The target, an N-acetylglutamate synthase-like GNAT family acetyltransferase from Stella: MIAGLRRATAVDATRVAALVDRSYGHYVARIGQKPYPMTVDYAEAIQAMRGFVVEREHRLVGFLLLEATRDHMMVENVAIDPGHQGTGMGRALMELAEAEALGAGLTELRLYTHQMMTENQAIYRRLGYVEYERKVVGGRPRVYMCKTLSRRHV

Our starting design, a 93-residue minibinder: MIEELLDEFFEKFKKFLAGDEDVKNEVYELMQKLKKAAKEKGPITIEQINKKKVPEGMSKEELKLLIEYINSGGNVYFIIRKLYNENQERRAR

The predicted pose of the binder on its target:
Amino acid sequence: MIAGLRRATAVDATRVAALVDRSYGHYVARIGQKPYPMTVDYAEAIQAMRGFVVEREHRLVGFLLLEATRDHMMVENVAIDPGHQGTGMGRALMELAEAEALGAGLTELRLYTHQMMTENQAIYRRLGYVEYERKVVGGRPRVYMCKTLSRRHV
Amino acid sequence: MIEELLDEFFEKFKKFLAGDEDVKNEVYELMQKLKKAAKEKGPITIEQINKKKVPEGMSKEELKLLIEYINSGGNVYFIIRKLYNENQERRAR
Repeated sequence: MIAGLRRATAVDATRVAALVDRSYGHYVARIGQKPYPMTVDYAEAIQAMRGFVVEREHRLVGFLLLEATRDHMMVENVAIDPGHQGTGMGRALMELAEAEALGAGLTELRLYTHQMMTENQAIYRRLGYVEYERKVVGGRPRVYMCKTLSRRHV
Repeated sequence: MIEELLDEFFEKFKKFLAGDEDVKNEVYELMQKLKKAAKEKGPITIEQINKKKVPEGMSKEELKLLIEYINSGGNVYFIIRKLYNENQERRAR
């Protein structure tokens, strides 16, 4: 249960883009280019995919974007306002992603992160994600991770 | 050059249609770049497309629809998903 959680709609797109910019902006200097999430048209993505926002005091502080495929759920984006990082919101959004995957009949989640975003890799590893591939795609060194869900939830 | 961007798009799109899901977001990103180029520099025409780069089995109607989405500023996720699903249905038969 996440206070302020709701489905994203296209009217959220500008505020989502702003949240993404706040959440990823410091990585631009580290990696020398915009991370993929900062290049996305969120009005289009929200219409085509399954998005959620966390709204508190009329401000978006969390965003989750999911795309179901035939055999896995792709976590396209998890963005947390810098002032709300370290509060457990990221874990709660990833638990939501896992519940959404199970509700869609999928037992595998996949994601990737930039190789230099080592904080994210550590977080996903603690959540039970395992690396399965590294490769450079479009000039971006990526670490691909996945998690297989069990129908037994203990 | 728009032709170079088109070549890169079709190279990645072929891989995506063949099942390489790792390039999916790059396909979306290249589509957004193509839409921006079409808006700024004028519609993409069939003569700008390197026919050797077009995915094998992609119909003329599918190619025209893709170009129309790029030129009109349509939703890249809808058209790419549509073409991907139609390709998968052809392969499953």

Let's look at the site. The target offers acidic residues at E44, E67 and E76, a nonpolar patch around A45, A48 and M49, aromatic rings at Y36 and Y112, and positive charges at K135, R140 and R142. The binder meets them mainly with helices 2 and 4.

Every structure and effect we discuss is a computational prediction, with nothing measured in the lab. We compare each candidate with the parent sequence, the best design so far, and carry swaps forward only when they improve on it.

## Candidate 1

We begin with E29→F and Y77→L. In helix 2, binder E29 rests against target Y36 and pairs with R140; in helix 4, Y77 covers target E44, A45 and M49. Predicted affinity falls. Leucine keeps those partners, but F29 finds no lasting contact, so the lost salt bridge may contribute.

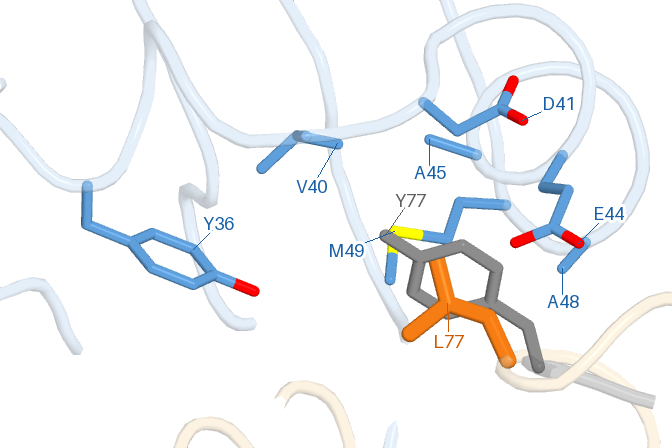
Y77→L near target E44, A45 and M49, with the old side chain gray, the new one orange and target residues blue. These views use one predicted model apiece and draw its polar contacts as dashes; only those that persist from model to model count as bonds in the text.

## Candidate 2

Next come E26→D, at a helix 2 residue that grazes target G138, and Y77→R, over the nonpolar patch. The pair is predicted to be strongly deleterious. No reliable binding arrangement emerges, though we can guess that the patch accommodates a charge poorly.

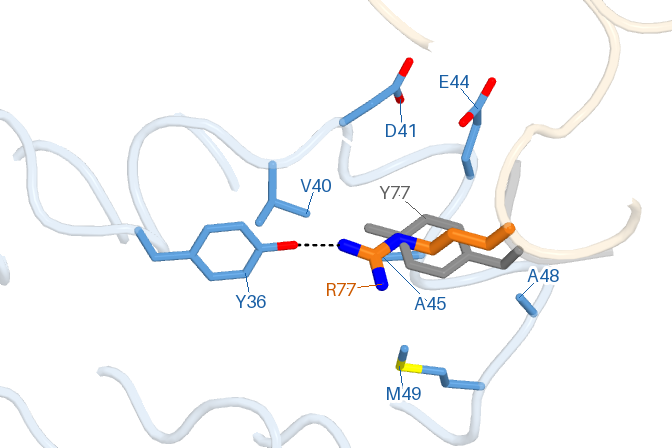
Y77→R beside target E44, A45 and M49.

## Candidate 3

Now take N75→Y and Q88→Y. From a binder loop, N75 hydrogen-bonds to the backbone of target E44, while Q88 in helix 4 brushes target R70. Predicted affinity falls sharply, and the binder cannot be placed with confidence. Perhaps tyrosine is too bulky to replace asparagine's close backbone contact.

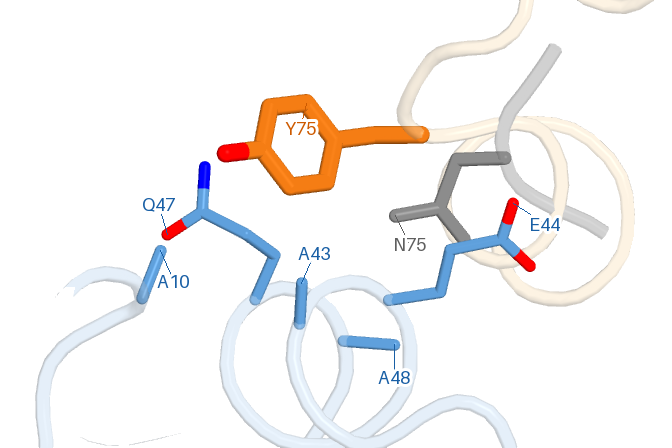
N75→Y near target E44, Q47 and A48.

## Candidate 4

G57→S changes a loop residue with no regular target contact, and V76→S a helix 4 residue whose backbone bonds to target E44. The swaps are predicted to be neutral, and neither is kept. S57 stays unengaged; S76 retains the backbone bond and adds another hydrogen bond to E44, which may only repay the cost of displacing water.

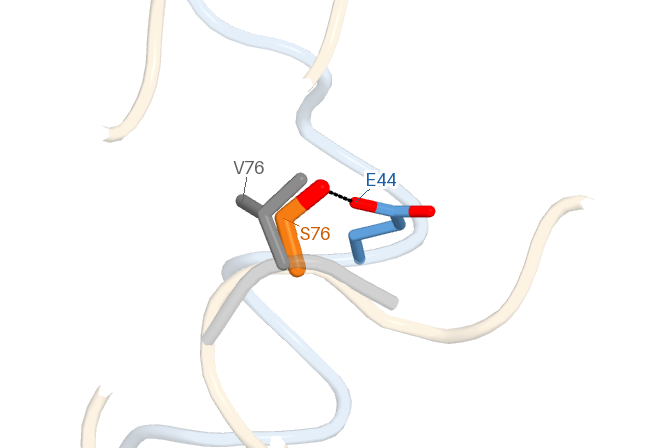
V76→S next to target E44.

## Candidate 5

Here we have K24→F and N75→Q. Binder K24, in helix 2, forms salt bridges with target E67 and E76, and N75 holds the target's E44 backbone. We see a large fall in predicted affinity, with no dependable model of the complex. Phenylalanine cannot pair with acids, and glutamine may overshoot the backbone.

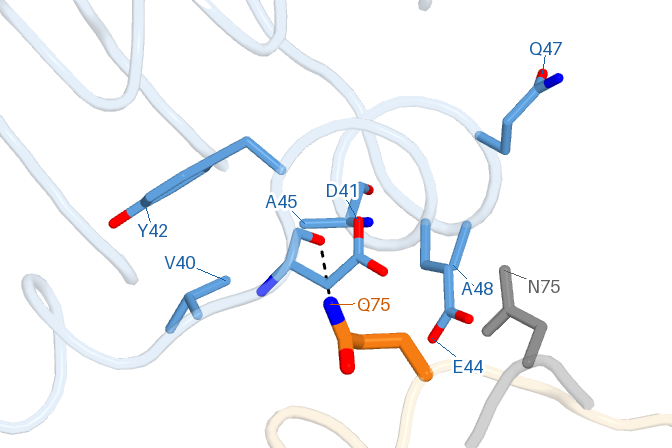
N75→Q near target E44, A45 and Q47.

## Candidate 6

Consider R81→V and Q88→E, both in helix 4. R81 pairs with target E67 and contacts A48, including its backbone; Q88 skims target R70. The prediction is deleterious. E88 gains a salt bridge to R70, but V81 scarcely reaches E67, suggesting that the new pairing cannot replace what arginine supplies.

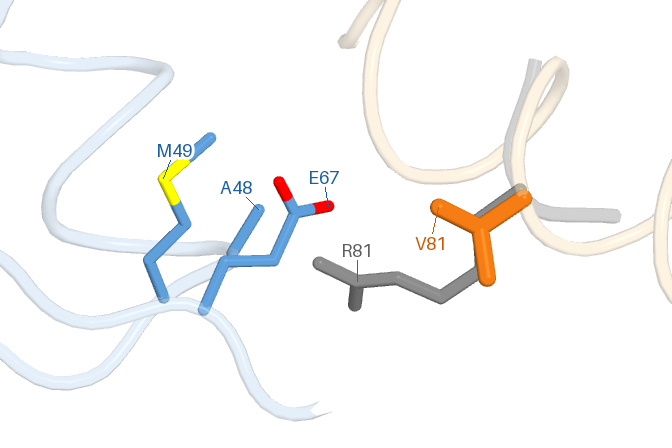
R81→V near target A48, M49 and E67.

## Candidate 7

In helix 2, we try N25→H and E26→A. N25 leans on target Y36 and hydrogen-bonds to Y112; E26 only grazes target G138. Predicted affinity rises, and both swaps enter the parent sequence.

H25 keeps asparagine's contacts, adds packing against Y112 and bonds to target E76, while A26 has no steady partner. A polar ring plausibly suits this mix of aromatic and acidic neighbours, though we cannot separate the two swaps.

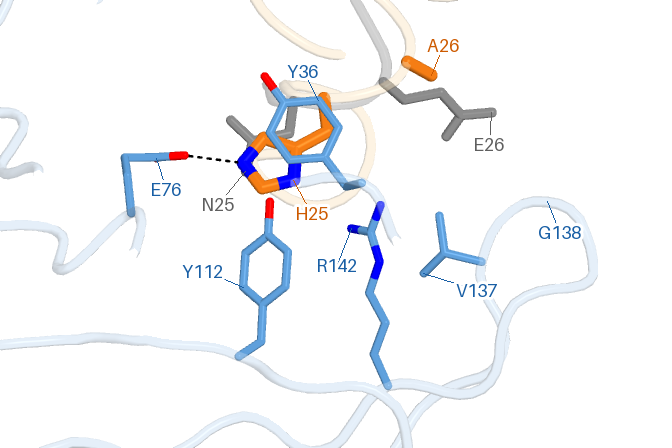
N25→H and E26→A with target Y36, E76, Y112 and G138.

## Candidate 8

Y28→E and R81→H alter two partners of target E67: Y28 hydrogen-bonds to it from helix 2, and R81 makes a salt bridge. Predicted affinity falls steeply. E28 bonds to target Y36 instead, and H81 keeps a hydrogen bond to E67 without the salt bridge. Making the binder more negative beside this acid probably hurts.

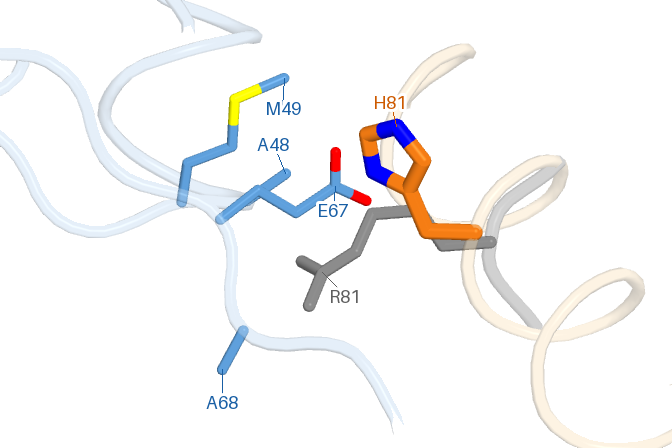
R81→H beside target A48, M49 and E67.

## Candidate 9

What about N75→R with Y77→V? Both old residues lie against target E44, and Y77 also covers the nonpolar patch and bonds to the target's D41 backbone. This is predicted to be highly deleterious, and the binder's placement becomes uncertain. Arginine may fit the loop position badly, and valine offers less packing surface.

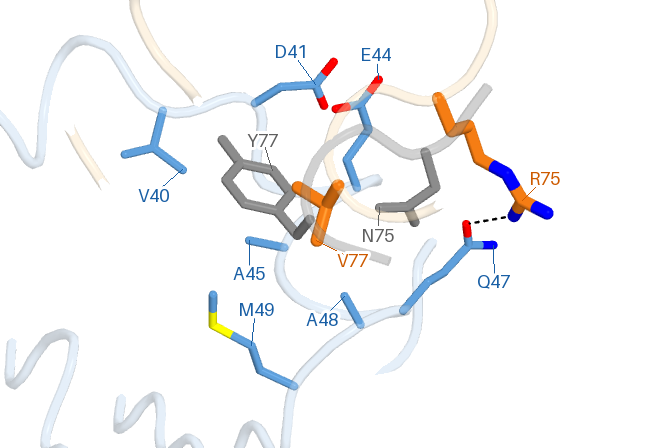
Y77→V and N75→R near target D41, E44, A45 and M49.

## Candidate 10

We turn to K24→D and E29→Q. K24 bridges target E67 and E76, while E29 contacts target Y36, T39 and R140. The fall in predicted affinity is large. We have no trustworthy structure, but both swaps remove a complementary charge, and aspartate would likely repel the two acids.

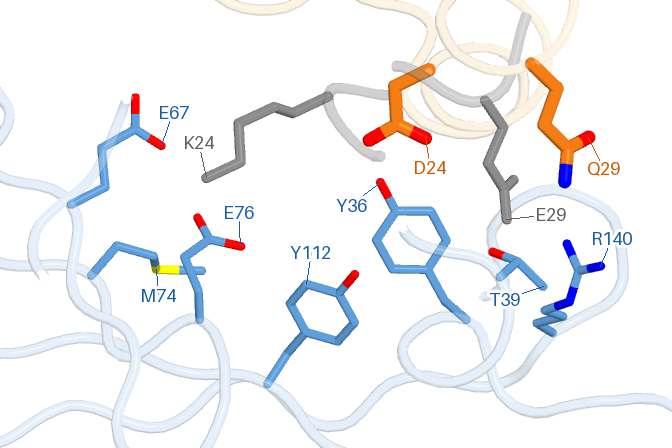
E29→Q and K24→D with target Y36, E67, E76 and R140.

## Candidate 11

K12→Y in helix 1 and N85→D in helix 4 replace residues with no consistent target contact. Together they are predicted to be beneficial, so both join the parent sequence.

Y12 settles against target G138 and bonds to its backbone; D85 stays unengaged. Elsewhere, binder D20 gains a salt bridge to target K135, while H25 loses its bond to target Y112. A wider interface may explain the gain.

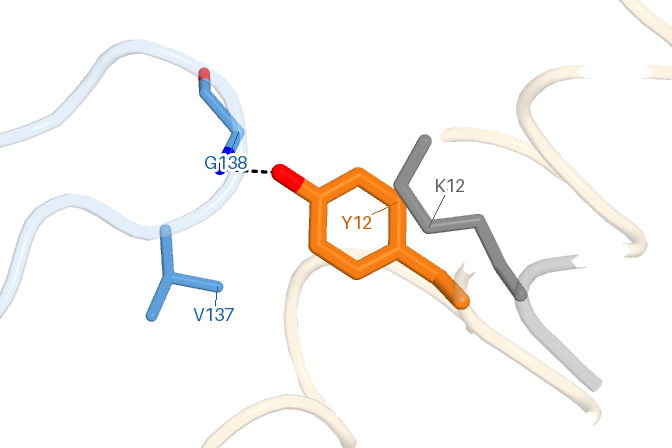
K12→Y beside target V137 and G138.

## Candidate 12

Now for E21→S and H25→Y in helix 2. E21 bonds to target H72 near the like-charged D71, and H25 sits among target Y36, E76 and Y112. Predicted affinity falls. S21 loses contact, while Y25 keeps histidine's partners and adds target M74. Contacts shift elsewhere too, without clearly explaining the result.

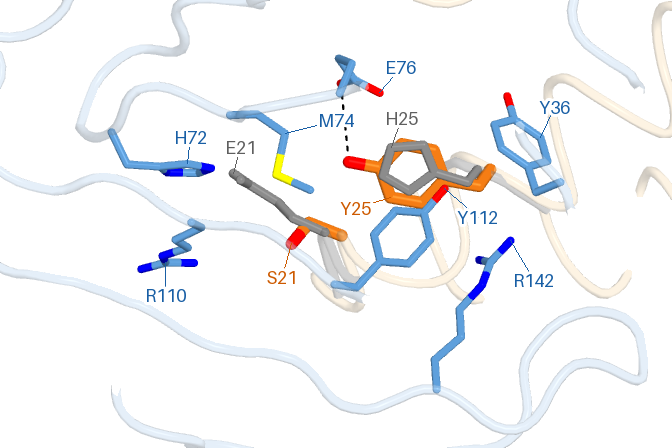
H25→Y and E21→S with target Y36, H72, M74, E76 and Y112.

## Candidate 13

This candidate combines K24→E, facing target E67 and E76, with Y77→F, on the nonpolar patch. It is predicted to be deleterious. F77 still covers the patch but lacks the bond to the target's D41 backbone, and E24 puts a negative charge beside two acids. Repulsion and the missing hydroxyl could both matter.

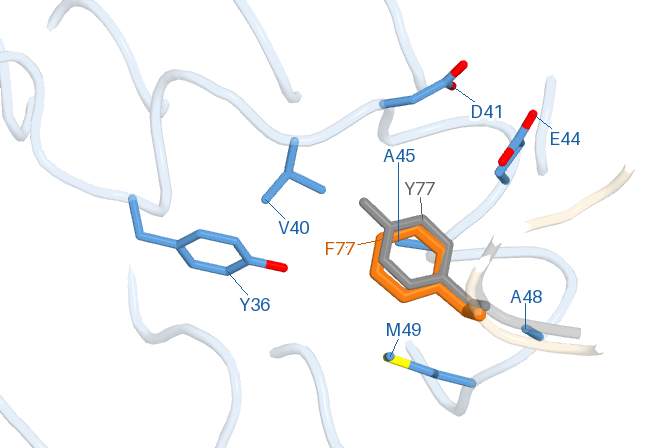
Y77→F near target V40, D41, A45 and M49.

## Candidate 14

In helix 4 we make F78→E and Y84→H. F78 rests on target A48, and Y84 has no regular partner. Predicted affinity holds about level, so the parent sequence stays. E78 hardly reaches A48 and H84 remains unengaged, suggesting that neither position contributes much.

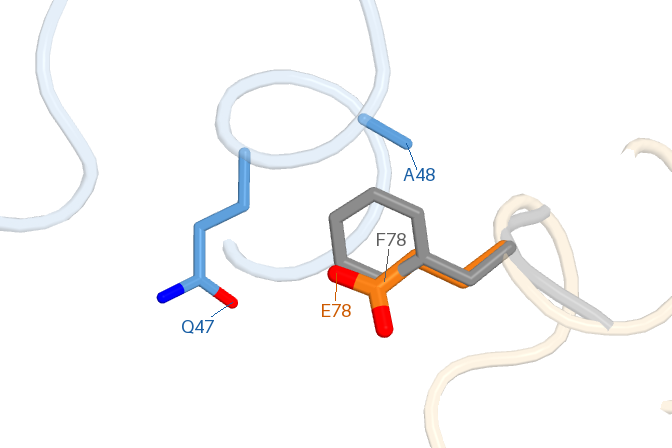
F78→E beside target Q47 and A48.

## Candidate 15

Next are A26→E and F78→Y. A26 lightly contacts target V137 and G138, and F78 lies on target A48. Predicted affinity rises, and we carry both forward.

E26 now packs against V137 and forms salt bridges with target R140 and R142, while Y78 only brushes A48. Charge pairing is a plausible reason, although neither swap is tested alone. Notice that our starting glutamate at 26 lacks these bridges: a residue's contacts depend on its surroundings.

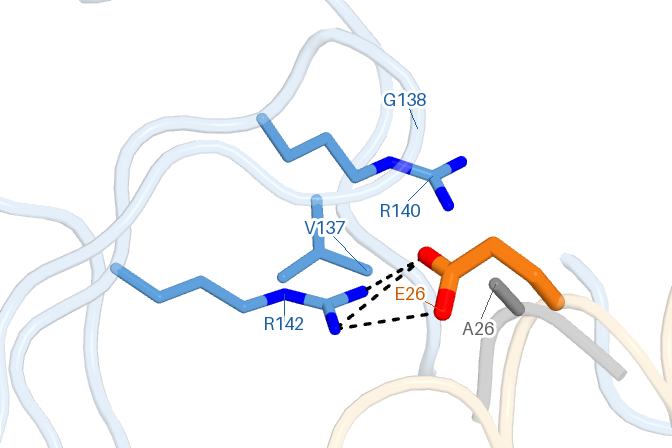
A26→E with target V137, R140 and R142.

## Candidate 16

K24→L replaces the lysine between target E67 and E76, and Y77→R the ring spanning target V40, D41, E44, A45 and M49. Predicted affinity falls a long way, leaving no convincing bound arrangement. A nonpolar group facing acids and a charge facing nonpolar surface are both likely mismatches.

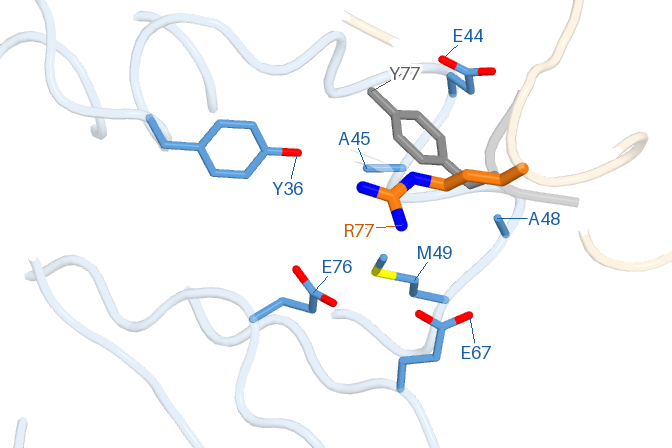
Y77→R near target E44, A45, A48 and M49.

## Candidate 17

Take V76→K with Y77→V. The backbone of V76 bonds to target E44, and Y77 covers the neighbouring patch. The combination is predicted to be strongly deleterious. The complex is too uncertain to read contacts from, but losing the broad ring may again be costly.

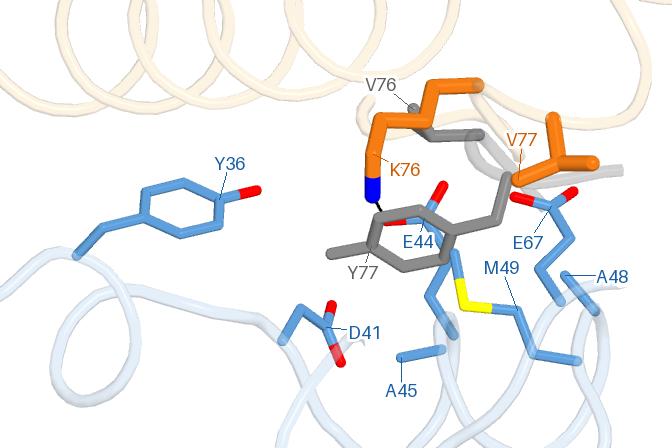
Y77→V and V76→K near target D41, E44, A45 and M49.

## What the predictions favor

Our best design is candidate 15, with predicted affinity far above the start: MIEELLDEFFEYFKKFLAGDEDVKHEVYELMQKLKKAAKEKGPITIEQINKKKVPEGMSKEELKLLIEYINSGGNVYYIIRKLYDENQERRAR

It carries K12→Y, N25→H, F78→Y and N85→D, with position 26 back at glutamate, and its interface is modelled confidently.

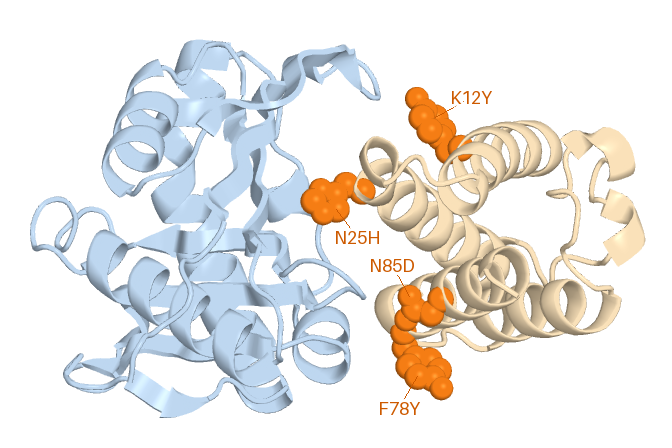
The final complex, with the target pale blue, the binder pale orange and side chains that differ from the start as orange spheres.

So what does this target want? The predictions favor matched charges: binder K24 and R81 facing target E67, with K24 also reaching E76; binder E26 and E29 facing the R140 and R142 region; and binder D20 and D22 beside target K135. They favor histidine at 25, among target Y36, E76 and Y112, and tyrosine at 77, covering the nonpolar patch while bonding to backbone. Binder Q32, K35, N75 and the V76 backbone hold target E44, and tyrosine at 12 may help at the edge.

Because the swaps come in pairs, individual effects remain inferences. Still, the predictions argue against removing the positive charge at binder positions 24 or 81, removing the negative charge at 29, enlarging N75, or replacing Y77 with a smaller or charged side chain.